# Fitting a Nanobody to a Greasy, Acid-Edged Helical Face

Some protein surfaces ask a binder for two things at once. The target here, a carrier domain-containing protein from *Agrobacterium vitis*, offers a strip of greasy side chains (L53, V56, L59, V60, L70, L74, L77) with acids scattered around it (D51, E64, E71, D75, D76, E78). Carrier domains shuttle chemical intermediates on a flexible cofactor arm. A binder for this face has to cover the greasy strip without stranding polar groups, and also give the acids suitable neighbors.

The structures and outcomes below were all computed; none was measured in an experiment.

Target sequence: MTMCDEQAQAQAQAQAQAQALVRHLIAESTEGRVDGATIEDAQGLHEFGIDSLATVSLLVSLAEKTHVDLEDFLDDLETPRSVGELVSLAKTFMLSKPIDA

The starting binder is a nanobody, numbered sequentially along the chain shown rather than by an antibody scheme.

Starting binder: EVQLVESGGGLVQPGGSLRLSCAASGYTSSIAAYGWYRQAPGKGREFVAAILFSRYTDYADSVKGRFTISRDNSKNTVYLQMNSLRAEDTAVYYCAALSRSSGVKTYWGQGTQVTVSS

The predicted pose of the binder on its target:
């Protein structure tokens, strides 16, 4: 397995994990009214009743579950407005190893 | 624990301006975001504006261009500058803070009344 293949595999695994985690968190925010399996990346977060403050709640939860310090990302962070944008951010967190405790 | 106290509400004419303040105390270093919400009589609580991570702002469509949220880090205070006020802006305005200590939790103030009337 080449270095390019290892990086591609890591990207694919992170994408799948990010999608699963984001769908789970969104479903939790609806108290289970929405089945996470039906959530599509193109959907806006507002479709689930998730406003900007609730979006930050999801980001904080995401950072906690991925063991990421949000302070490390604030300079480049744009608040996600869609499921796909939140998945992309989650993937970024997962590919960023947790800093030493 | 975080405590939030709103102030600055009052009676104002249509087209007028008010600035609301939200003073935070307690474990304020754990706050990741502040928001303003409002509730008119007989209606549900509605999002107005948020300041996220002390830098990113977002607004409800109904207030864009008229309201500005800002933060003074040195005073642990968040402001809502409300310009070009309309009768439909009449509501109790609540400050909210999202804290991340020991999990994710939202704290609410007791509210301040804003009345826009001729």
């Amino acid at each position: 397995m080449t270095m390019c293949d290892e990086q591609a595999q890591a990207q694919a695994q992170a994408q799948a994990q990010a999608q699963a985690l984001v769908r789970h968190l969104i479903a939790e925010s609806t108290e289970g009214r929405v089945d996470g399996a039906t959530i599509e990346d193109a959907q806006g977060l507002h479709e689930f009743g998730i406003d900007s403050l609730a979006t930050v709640s999801l980001l904080v939860s995401l950072a906690e579950k991925t063991h990421v310090d949000l302070e490390d990302f604030l300079d480049d962070l744009e608040t996600p407005r869609s499921v796909g944008e939140l998945v992309s951010l989650a993937k970024t967190f997962m590919l960023s190893k947790p800093i030493d405790a | 624990e975080v405590q939030l106290v709103e102030s600055g509400g009052g009676l104002v004419q249509p087209g007028g301006s008010l600035r609301l303040s939200c003073a935070a105390s307690g474990y304020t270093s754990s706050i990741a975001a502040y928001g303003w919400y409002r509730q008119a009589p007989g209606k549900g609580r509605e999002f107005v504006a948020a300041i996220l991570f002390s830098r990113y702002t977002d607004y409800a469509d109904s207030v864009k261009g008229r309201f500005t949220i800002s933060r003074d880090n040195s005073k642990n205070t968040v402001y809502l500058q409300m310009n070009s006020l309309r009768a439909e802006d009449t509501a109790v305005y609540y400050c909210a803070a999202l804290s991340r200590s020991s999990g994710v939790k939202t704290y609410w103030g007791q509210g301040t009344q804003v009345t826009v009337s001729s």

In its modelled complex, CDR2 does much of the work. Binder F53 sits among target V56, L59, L70, L74 and L77, while R55 forms a salt bridge with D75 and D58 hydrogen-bonds to S52. From CDR3, L98 covers L53, V56 and S57. Framework residues Y37 and F47 meet D51. Each trial below edits the best design so far, called the reference.

## Trial 1: Y56→M/R100→T/S102→G

This trial made one edit in CDR2 and two in CDR3. In the starting design, Y56 hydrogen-bonded to the backbone of target L74 and L77, R100 lay against V60, and S102 had no steady contact with the target.

Scored computationally, the Y56→M/R100→T/S102→G variant was predicted to be beneficial, and it became the reference. M56 only grazed L77 and T79, T100 still rested on V60, and G102 touched nothing steadily. On paper the binder had lost hydrogen bonds, so the contacts do not explain the gain.

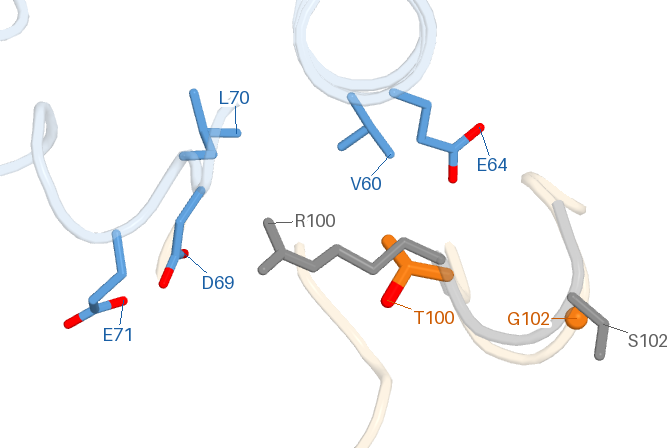
Close-up of R100→T and S102→G, with the old side chains in gray, the new ones in orange and target residues V60, E64, D69, L70 and E71 in blue. In every panel, a dashed line is a polar contact in that particular model; only those that persist from model to model count as bonds in the text.

## Trial 2: Y34→S/D58→Y/L98→H

Here one edit fell in each CDR. Y34 in CDR1 brushed target L53. D58 in CDR2 hydrogen-bonded to S52 and packed against it, and L98 in CDR3 covered L53, V56 and S57.

With Y34→S/D58→Y/L98→H in place, the binder was predicted to underperform the reference by a wide margin, so the reference stayed. The model gave no binding pose reliable enough to read new contacts from. One plausible contributor is L98→H, which puts a polar ring where a greasy side chain had met L53 and V56.

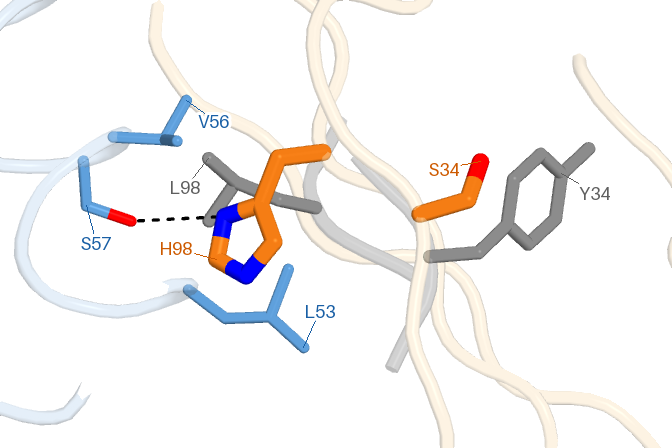
Close-up of L98→H and Y34→S beside target residues L53, V56 and S57.

## Trial 3: G35→R/T100→A

G35, at the end of CDR1, had only slight contact with target L53. T100, in CDR3, packed against V60.

Given G35→R/T100→A, the variant was expected to fall far short of the reference in binding the target, and it was not carried forward. Again the predicted complex was too uncertain to describe. Arginine is large and charged where glycine has no side chain at all, so crowding at position 35 may be part of the problem.

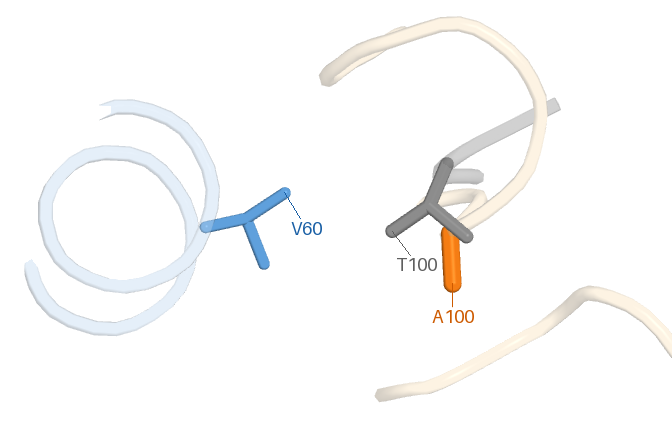
Close-up of T100→A near target residue V60, with the variant laid onto the earlier design's pose.

## Trial 4: F53→I/T106→D

F53, in CDR2, packed against target V56, L59, L70 and L74. T106, late in CDR3, lightly touched L53.

The predicted effect of F53→I/T106→D on binding, judged against the reference, was a clear reduction, and the reference was kept. I53 held on to L74 alone, and D106 made no steady contact. Nearby, M56 gained packing on E78, but L52 lost S52 and R55 lost its salt bridge with D75. Isoleucine is smaller than phenylalanine and lacks its ring, which probably left the greasy strip less well covered.

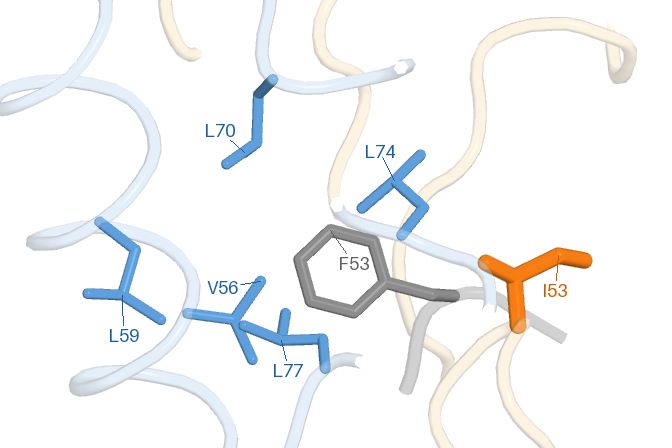
Close-up of F53→I among target residues V56, L59, L70, L74 and L77.

## Trial 5: A33→D/L98→I/T106→W

A33, in CDR1, packed on target L53 and V56. L98 covered L53, V56 and S57, and T106 skimmed L53.

Scored in the same way, the A33→D/L98→I/T106→W variant was predicted to be strongly detrimental. The reference did not change, and no trustworthy interface emerged to compare. A33→D may have contributed, since it swaps a small nonpolar side chain for a charged one beside two greasy target residues.

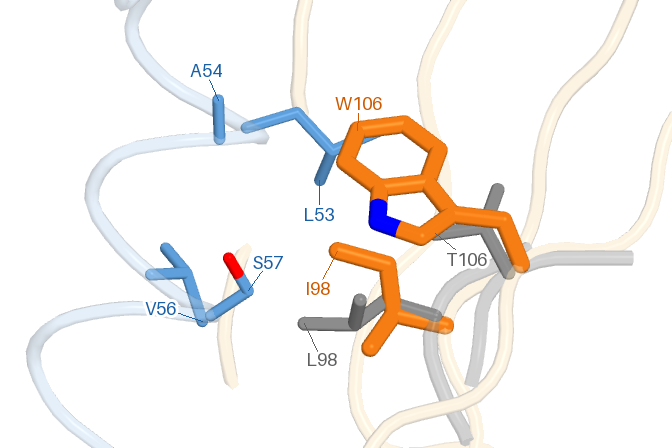
Close-up of L98→I and T106→W beside target residues L53, A54, V56 and S57.

## Trial 6: F53→I/R55→S/T106→S

F53 still spanned target V56, L59, L70 and L74. R55, also in CDR2, made a salt bridge with D75, and T106 had its faint contact with L53.

With F53→I/R55→S/T106→S in place, the binder was predicted to underperform the reference badly, and the reference stood. I53 packed only on L74, while S55 and S106 found no steady partners. M56 picked up E78, and L52 let go of S52. Serine carries no charge to pair with D75, so the lost salt bridge may have added to the smaller greasy contact at position 53.

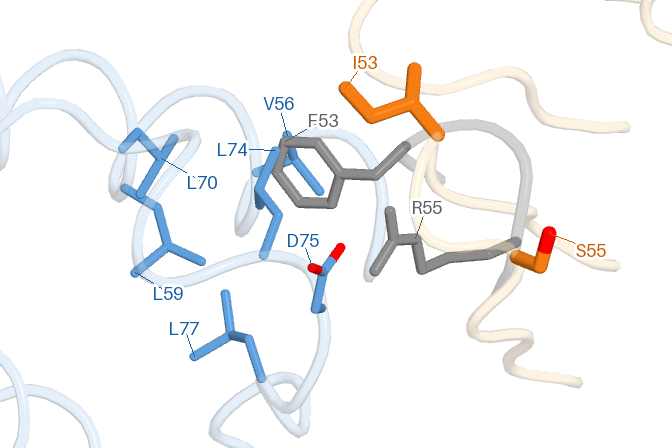
Close-up of F53→I and R55→S near target residues V56, L59, L70, L74, D75 and L77.

## Trial 7: A33→L/R55→I/T106→L

In the reference, A33 lay against target L53 and V56, R55 paired with D75, and T106 just reached L53. This trial gave all three positions greasy, branched side chains.

Given A33→L/R55→I/T106→L, the variant was expected to fall far short of the reference in binding the target, so none of the edits was kept. No dependable pose came out of the model. Leucine is much bulkier than alanine, and position 33 may simply lack the room.

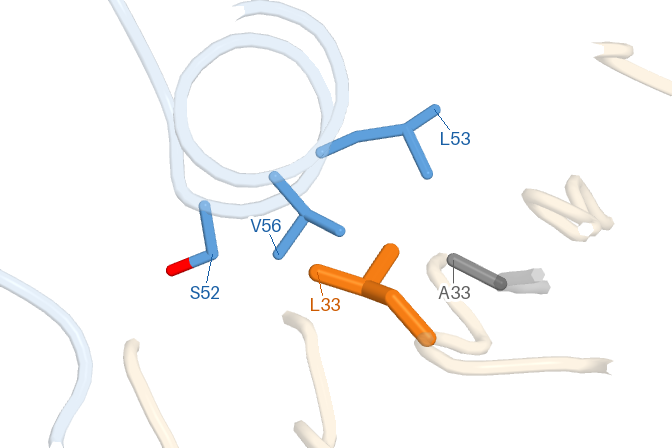
Close-up of A33→L near target residues S52, L53 and V56.

## Trial 8: A33→L/R55→V/D58→L

A33 and R55 had the same roles as before, against L53 and V56 and with D75. D58, near the end of CDR2, hydrogen-bonded to target S52 and packed on it.

The predicted effect of A33→L/R55→V/D58→L on binding, judged against the reference, was a large reduction. The reference was retained, and the new interface could not be read with any confidence. Leucine's side chain cannot hydrogen-bond, so D58→L would give up the link to S52, a likely cost.

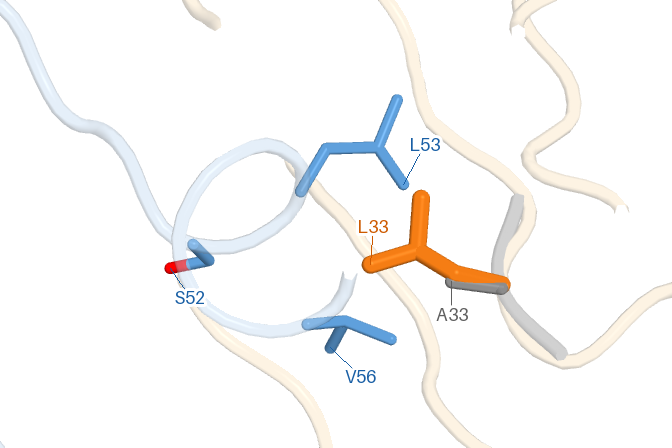
Close-up of A33→L near target residues S52, L53 and V56, with the variant laid onto the earlier design's pose.

## Trial 9: F53→Q/D58→H/T100→N

F53 packed on target V56, L59, L70 and L74, D58 held S52, and T100 rested on V60.

Scored by computation, the F53→Q/D58→H/T100→N variant was predicted to be highly detrimental, and the reference remained in place. The modelled complex was again too unsettled for a contact-by-contact comparison. Glutamine is polar and has no aromatic ring, which makes it a poor match for the greasy residues around position 53.

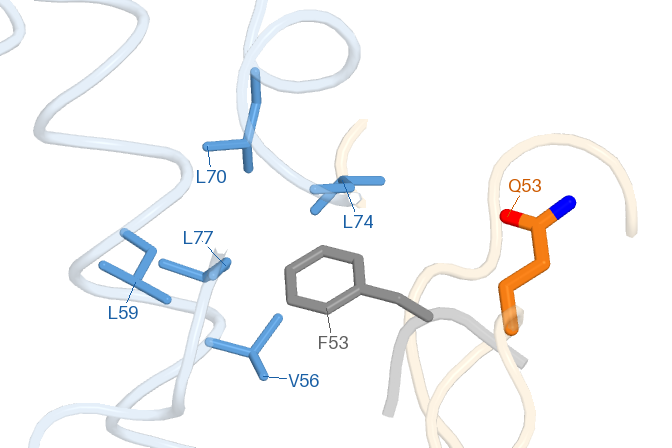
Close-up of F53→Q among target residues V56, L59, L70, L74 and L77, with the variant laid onto the earlier design's pose.

## Trial 10: R55→S/D58→S/L98→V

R55 had its salt bridge with target D75, D58 its hydrogen bond and packing with S52, and L98 its contacts with L53, V56 and S57.

With R55→S/D58→S/L98→V in place, the binder was predicted to underperform the reference, which was left unchanged. S55 had no steady contact. S58 kept the hydrogen bond to S52 but not the packing, and V98 kept L53 and S57 but not V56. L52 also lost S52, and F53 lost V56. The loss of the charge pair with D75 is a reasonable suspect, though three edits share the result.

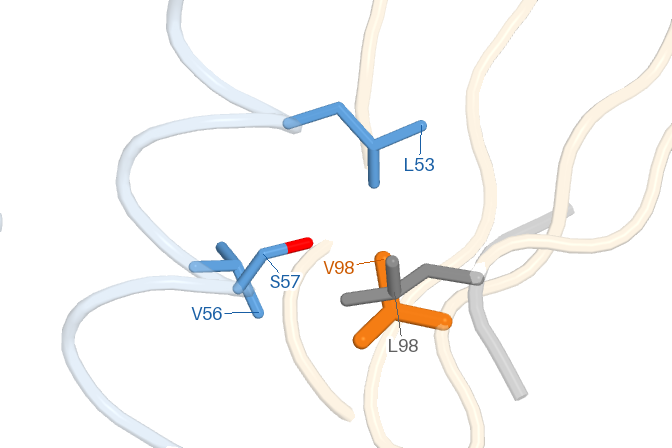
Close-up of L98→V beside target residues L53, V56 and S57.

## Trial 11: G35→N/A96→E/V104→I

G35 in CDR1 and A96 at the start of CDR3 each made marginal contact with target L53. V104, further along CDR3, packed on S57 and V60.

Given G35→N/A96→E/V104→I, the variant was expected to fall far short of the reference in binding the target, and it was dropped. The model offered no firm placement of the binder. A96→E sets a negative charge near greasy L53 on a target already rich in acids, which may have hurt.

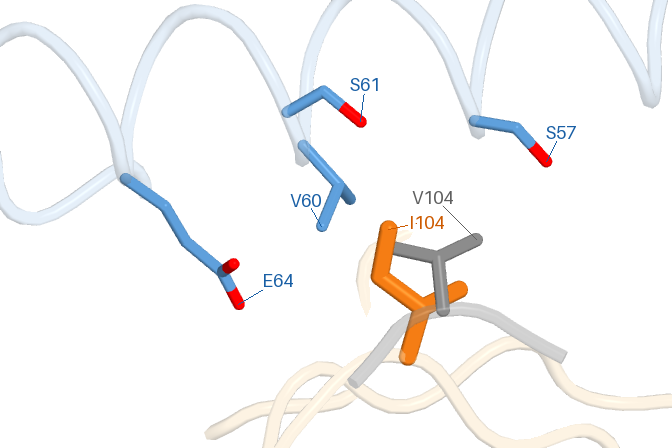
Close-up of V104→I near target residues S57, V60, S61 and E64.

## Trial 12: R55→W/D58→S/L98→I

The reference still had R55 paired with target D75, D58 bound to S52, and L98 over L53, V56 and S57.

The predicted effect of R55→W/D58→S/L98→I on binding, judged against the reference, was a large reduction, so the reference held. This time the contacts could be read. W55 packed on L74, S58 kept its hydrogen bond to S52, and I98 covered the same three residues as leucine. A50 gained L53, F53 gained E71 and V104 gained S61, while L52 lost S52 and F53 lost V56. Tryptophan cannot replace arginine's charge beside D75, but the contacts alone do not account for so large a drop.

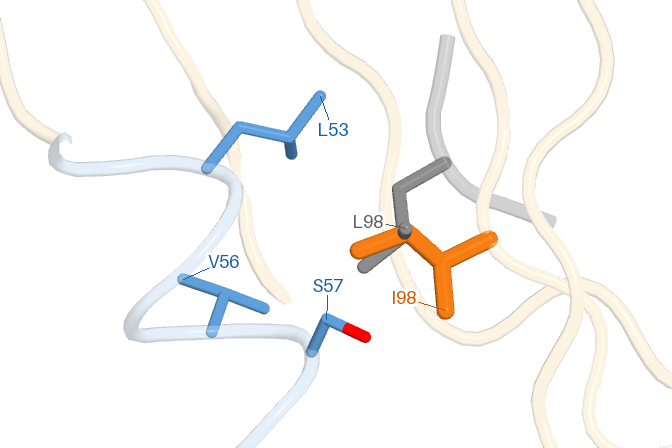
Close-up of L98→I beside target residues L53, V56 and S57.

## Trial 13: L98→V/S101→R/G103→D

All three edits fell in CDR3. L98 covered target L53, V56 and S57, while S101 and G103 had no steady contact with the target.

Scored against the reference, the L98→V/S101→R/G103→D variant was predicted to be beneficial, and it became the new reference. V98 packed on the same three residues as leucine had, and neither R101 nor D103 gained a steady contact. The contacts therefore leave the improvement unexplained, and credit cannot be divided among the edits.

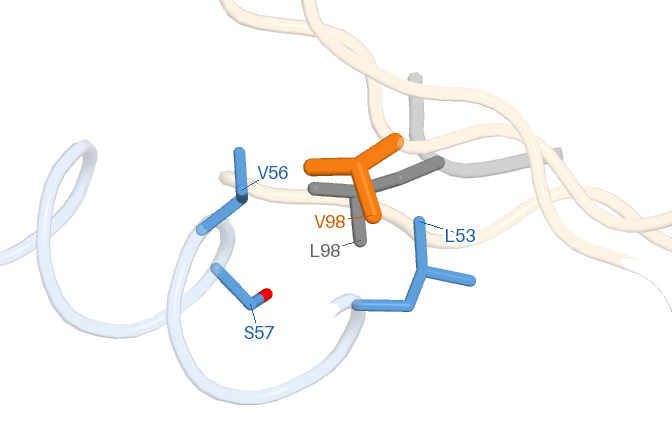
Close-up of L98→V beside target residues L53, V56 and S57.

## Trial 14: V98→L/T100→R

This trial returned two CDR3 positions to their starting residues. V98 packed on target L53, V56 and S57, and T100 made light contact with V60 and E64.

With V98→L/T100→R in place, the binder was predicted to underperform the reference, and V98 and T100 were kept. L98 covered the same three residues. R100 packed on V60 and formed a salt bridge with E71, and F47 gained S52. The variant gained contacts yet lost ground, which the contacts do not explain.

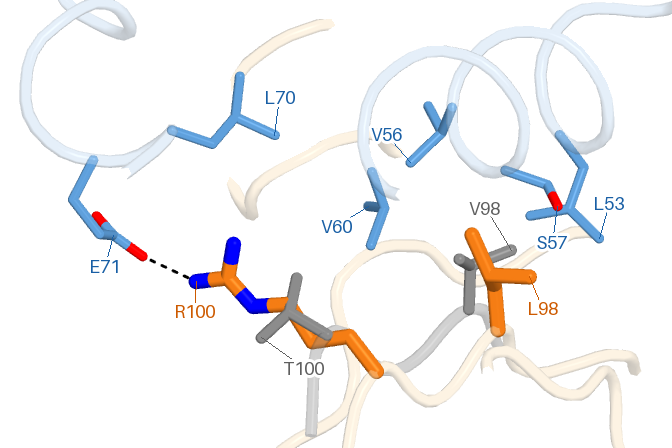
Close-up of V98→L and T100→R near target residues L53, V56, S57, V60, L70 and E71.

## Trial 15: R55→F/M56→K

In the current reference, R55 hydrogen-bonded to the backbone of target L74. Its CDR2 neighbor M56 brushed L77, E78 and T79.

Given R55→F/M56→K, the variant was expected to roughly equal the reference in binding the target, and the reference was not replaced. F55 had no steady contact, but K56 formed a salt bridge with E78. L52 lost S52 and F53 lost L59. The new charge pair at position 56 may have offset what was lost at 55.

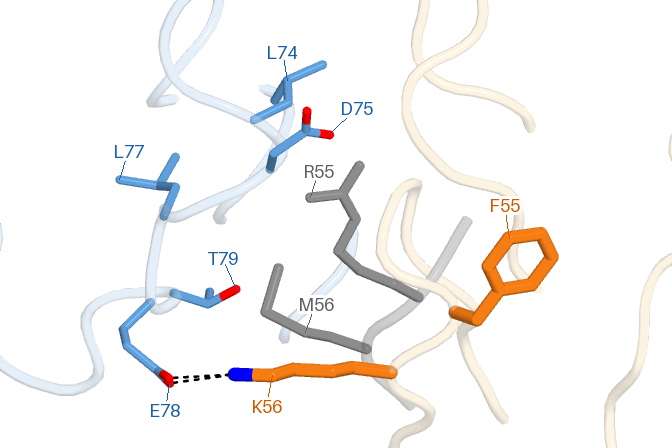
Close-up of M56→K and R55→F near target residues L74, D75, L77, E78 and T79.

## Trial 16: A50→I/D58→E/V104→I

A50, at the start of CDR2, had a slight contact with target S52. D58 hydrogen-bonded to S52 and packed on it, and V104 packed on V60.

The predicted effect of A50→I/D58→E/V104→I on binding, judged against the reference, was a large reduction, and the reference stayed. The binder shifted on the target. I50 packed on L53 and V56, E58 left S52 for T79, and I104 barely reached S57 and S61. F47 exchanged D51 for S52, F53 exchanged V56 for E71, R55 gained packing on L74, and L52 lost S52. All three replacements are larger than the originals, and the added bulk may have helped push the binder out of place.

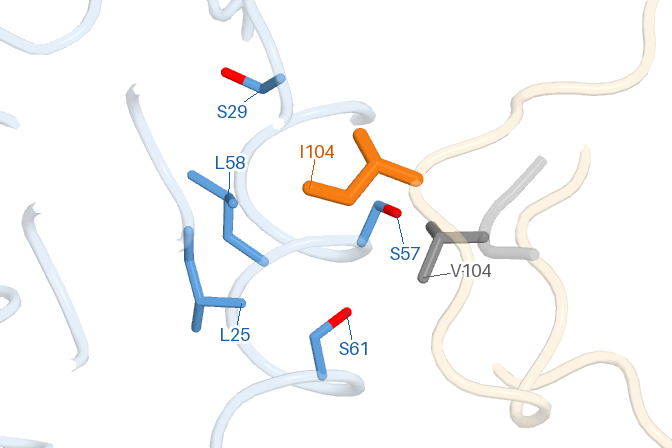
Close-up of V104→I, with the old binder laid onto the new pose and target residues L25, S29, S57, L58 and S61 drawn.

## Trial 17: A32→V/L52→Q

A32, in CDR1, made light contact with target V56. L52, in CDR2, packed on S52, L53, V56 and T79.

Scored against the reference, the A32→V/L52→Q variant was predicted to be beneficial, and it became the reference. V32 packed on L74. Q52 hydrogen-bonded to S52 and stayed on V56, giving up its other packing. R55 gained a hydrogen bond to the backbone of D75, M56 gained T79 and K105 gained S61, while F53 lost L59. A larger greasy side chain near L74 and a polar one near S52 both suit their surroundings, though the trial does not separate them.

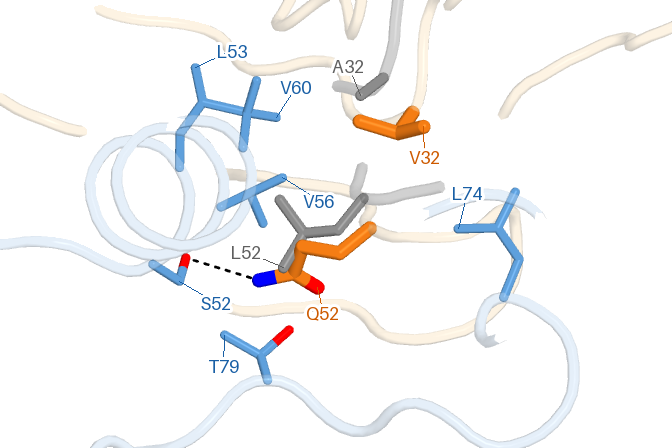
Close-up of L52→Q and A32→V near target residues S52, L53, V56, V60, L74 and T79.

## The best design

The variant from trial 17 is the overall best, and it is predicted to be far better than the starting binder.

Final binder: EVQLVESGGGLVQPGGSLRLSCAASGYTSSIVAYGWYRQAPGKGREFVAAIQFSRMTDYADSVKGRFTISRDNSKNTVYLQMNSLRAEDTAVYYCAAVSTRGDVKTYWGQGTQVTVSS

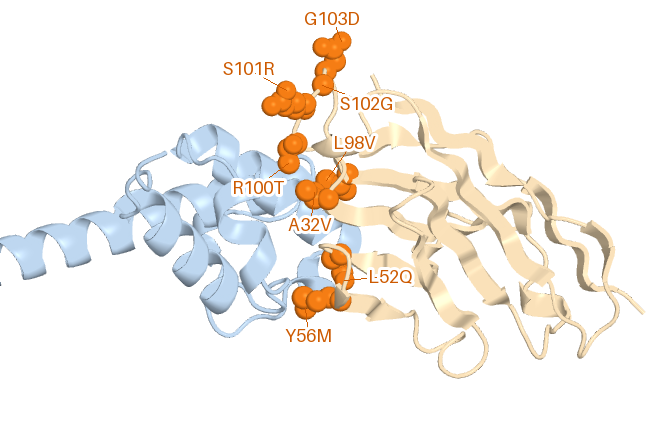
The whole final complex, with the target in pale blue, the binder in pale orange and the side chains that differ from the start shown as orange spheres.

## What this target wants from a binder

The predictions favor a greasy core with polar contacts at its edges. Every trial combined edits, so these lessons are tendencies rather than proofs.

At the core, position 53 favors phenylalanine, since variants with isoleucine or glutamine there all fell behind. Position 98 favors a mid-sized greasy side chain: valine is in the best design, leucine makes the same contacts, isoleucine appeared only in losing combinations, and so did polar histidine. V32 adds cover over target L74.

Tight spots call for restraint. Every variant with aspartate or leucine at 33, or arginine or asparagine at 35, was predicted to be much worse, which favors keeping A33 and G35. V104 also looks better left alone, as both variants with isoleucine there did poorly.

At the polar edge, D58 is worth keeping for its bond to target S52, and Q52 can reach the same serine. R55 serves the L74–D75 stretch. Its replacements mostly accompanied losses, but phenylalanine was tolerated alongside K56, so arginine is not strictly required. Position 56 accepts methionine or lysine, and K105 can pair with target E64.

Above all, the predictions warn against bulk at the small positions, polar groups facing the greasy strip, and counting contacts as a guarantee: R100 gained a salt bridge in a variant that still lost ground.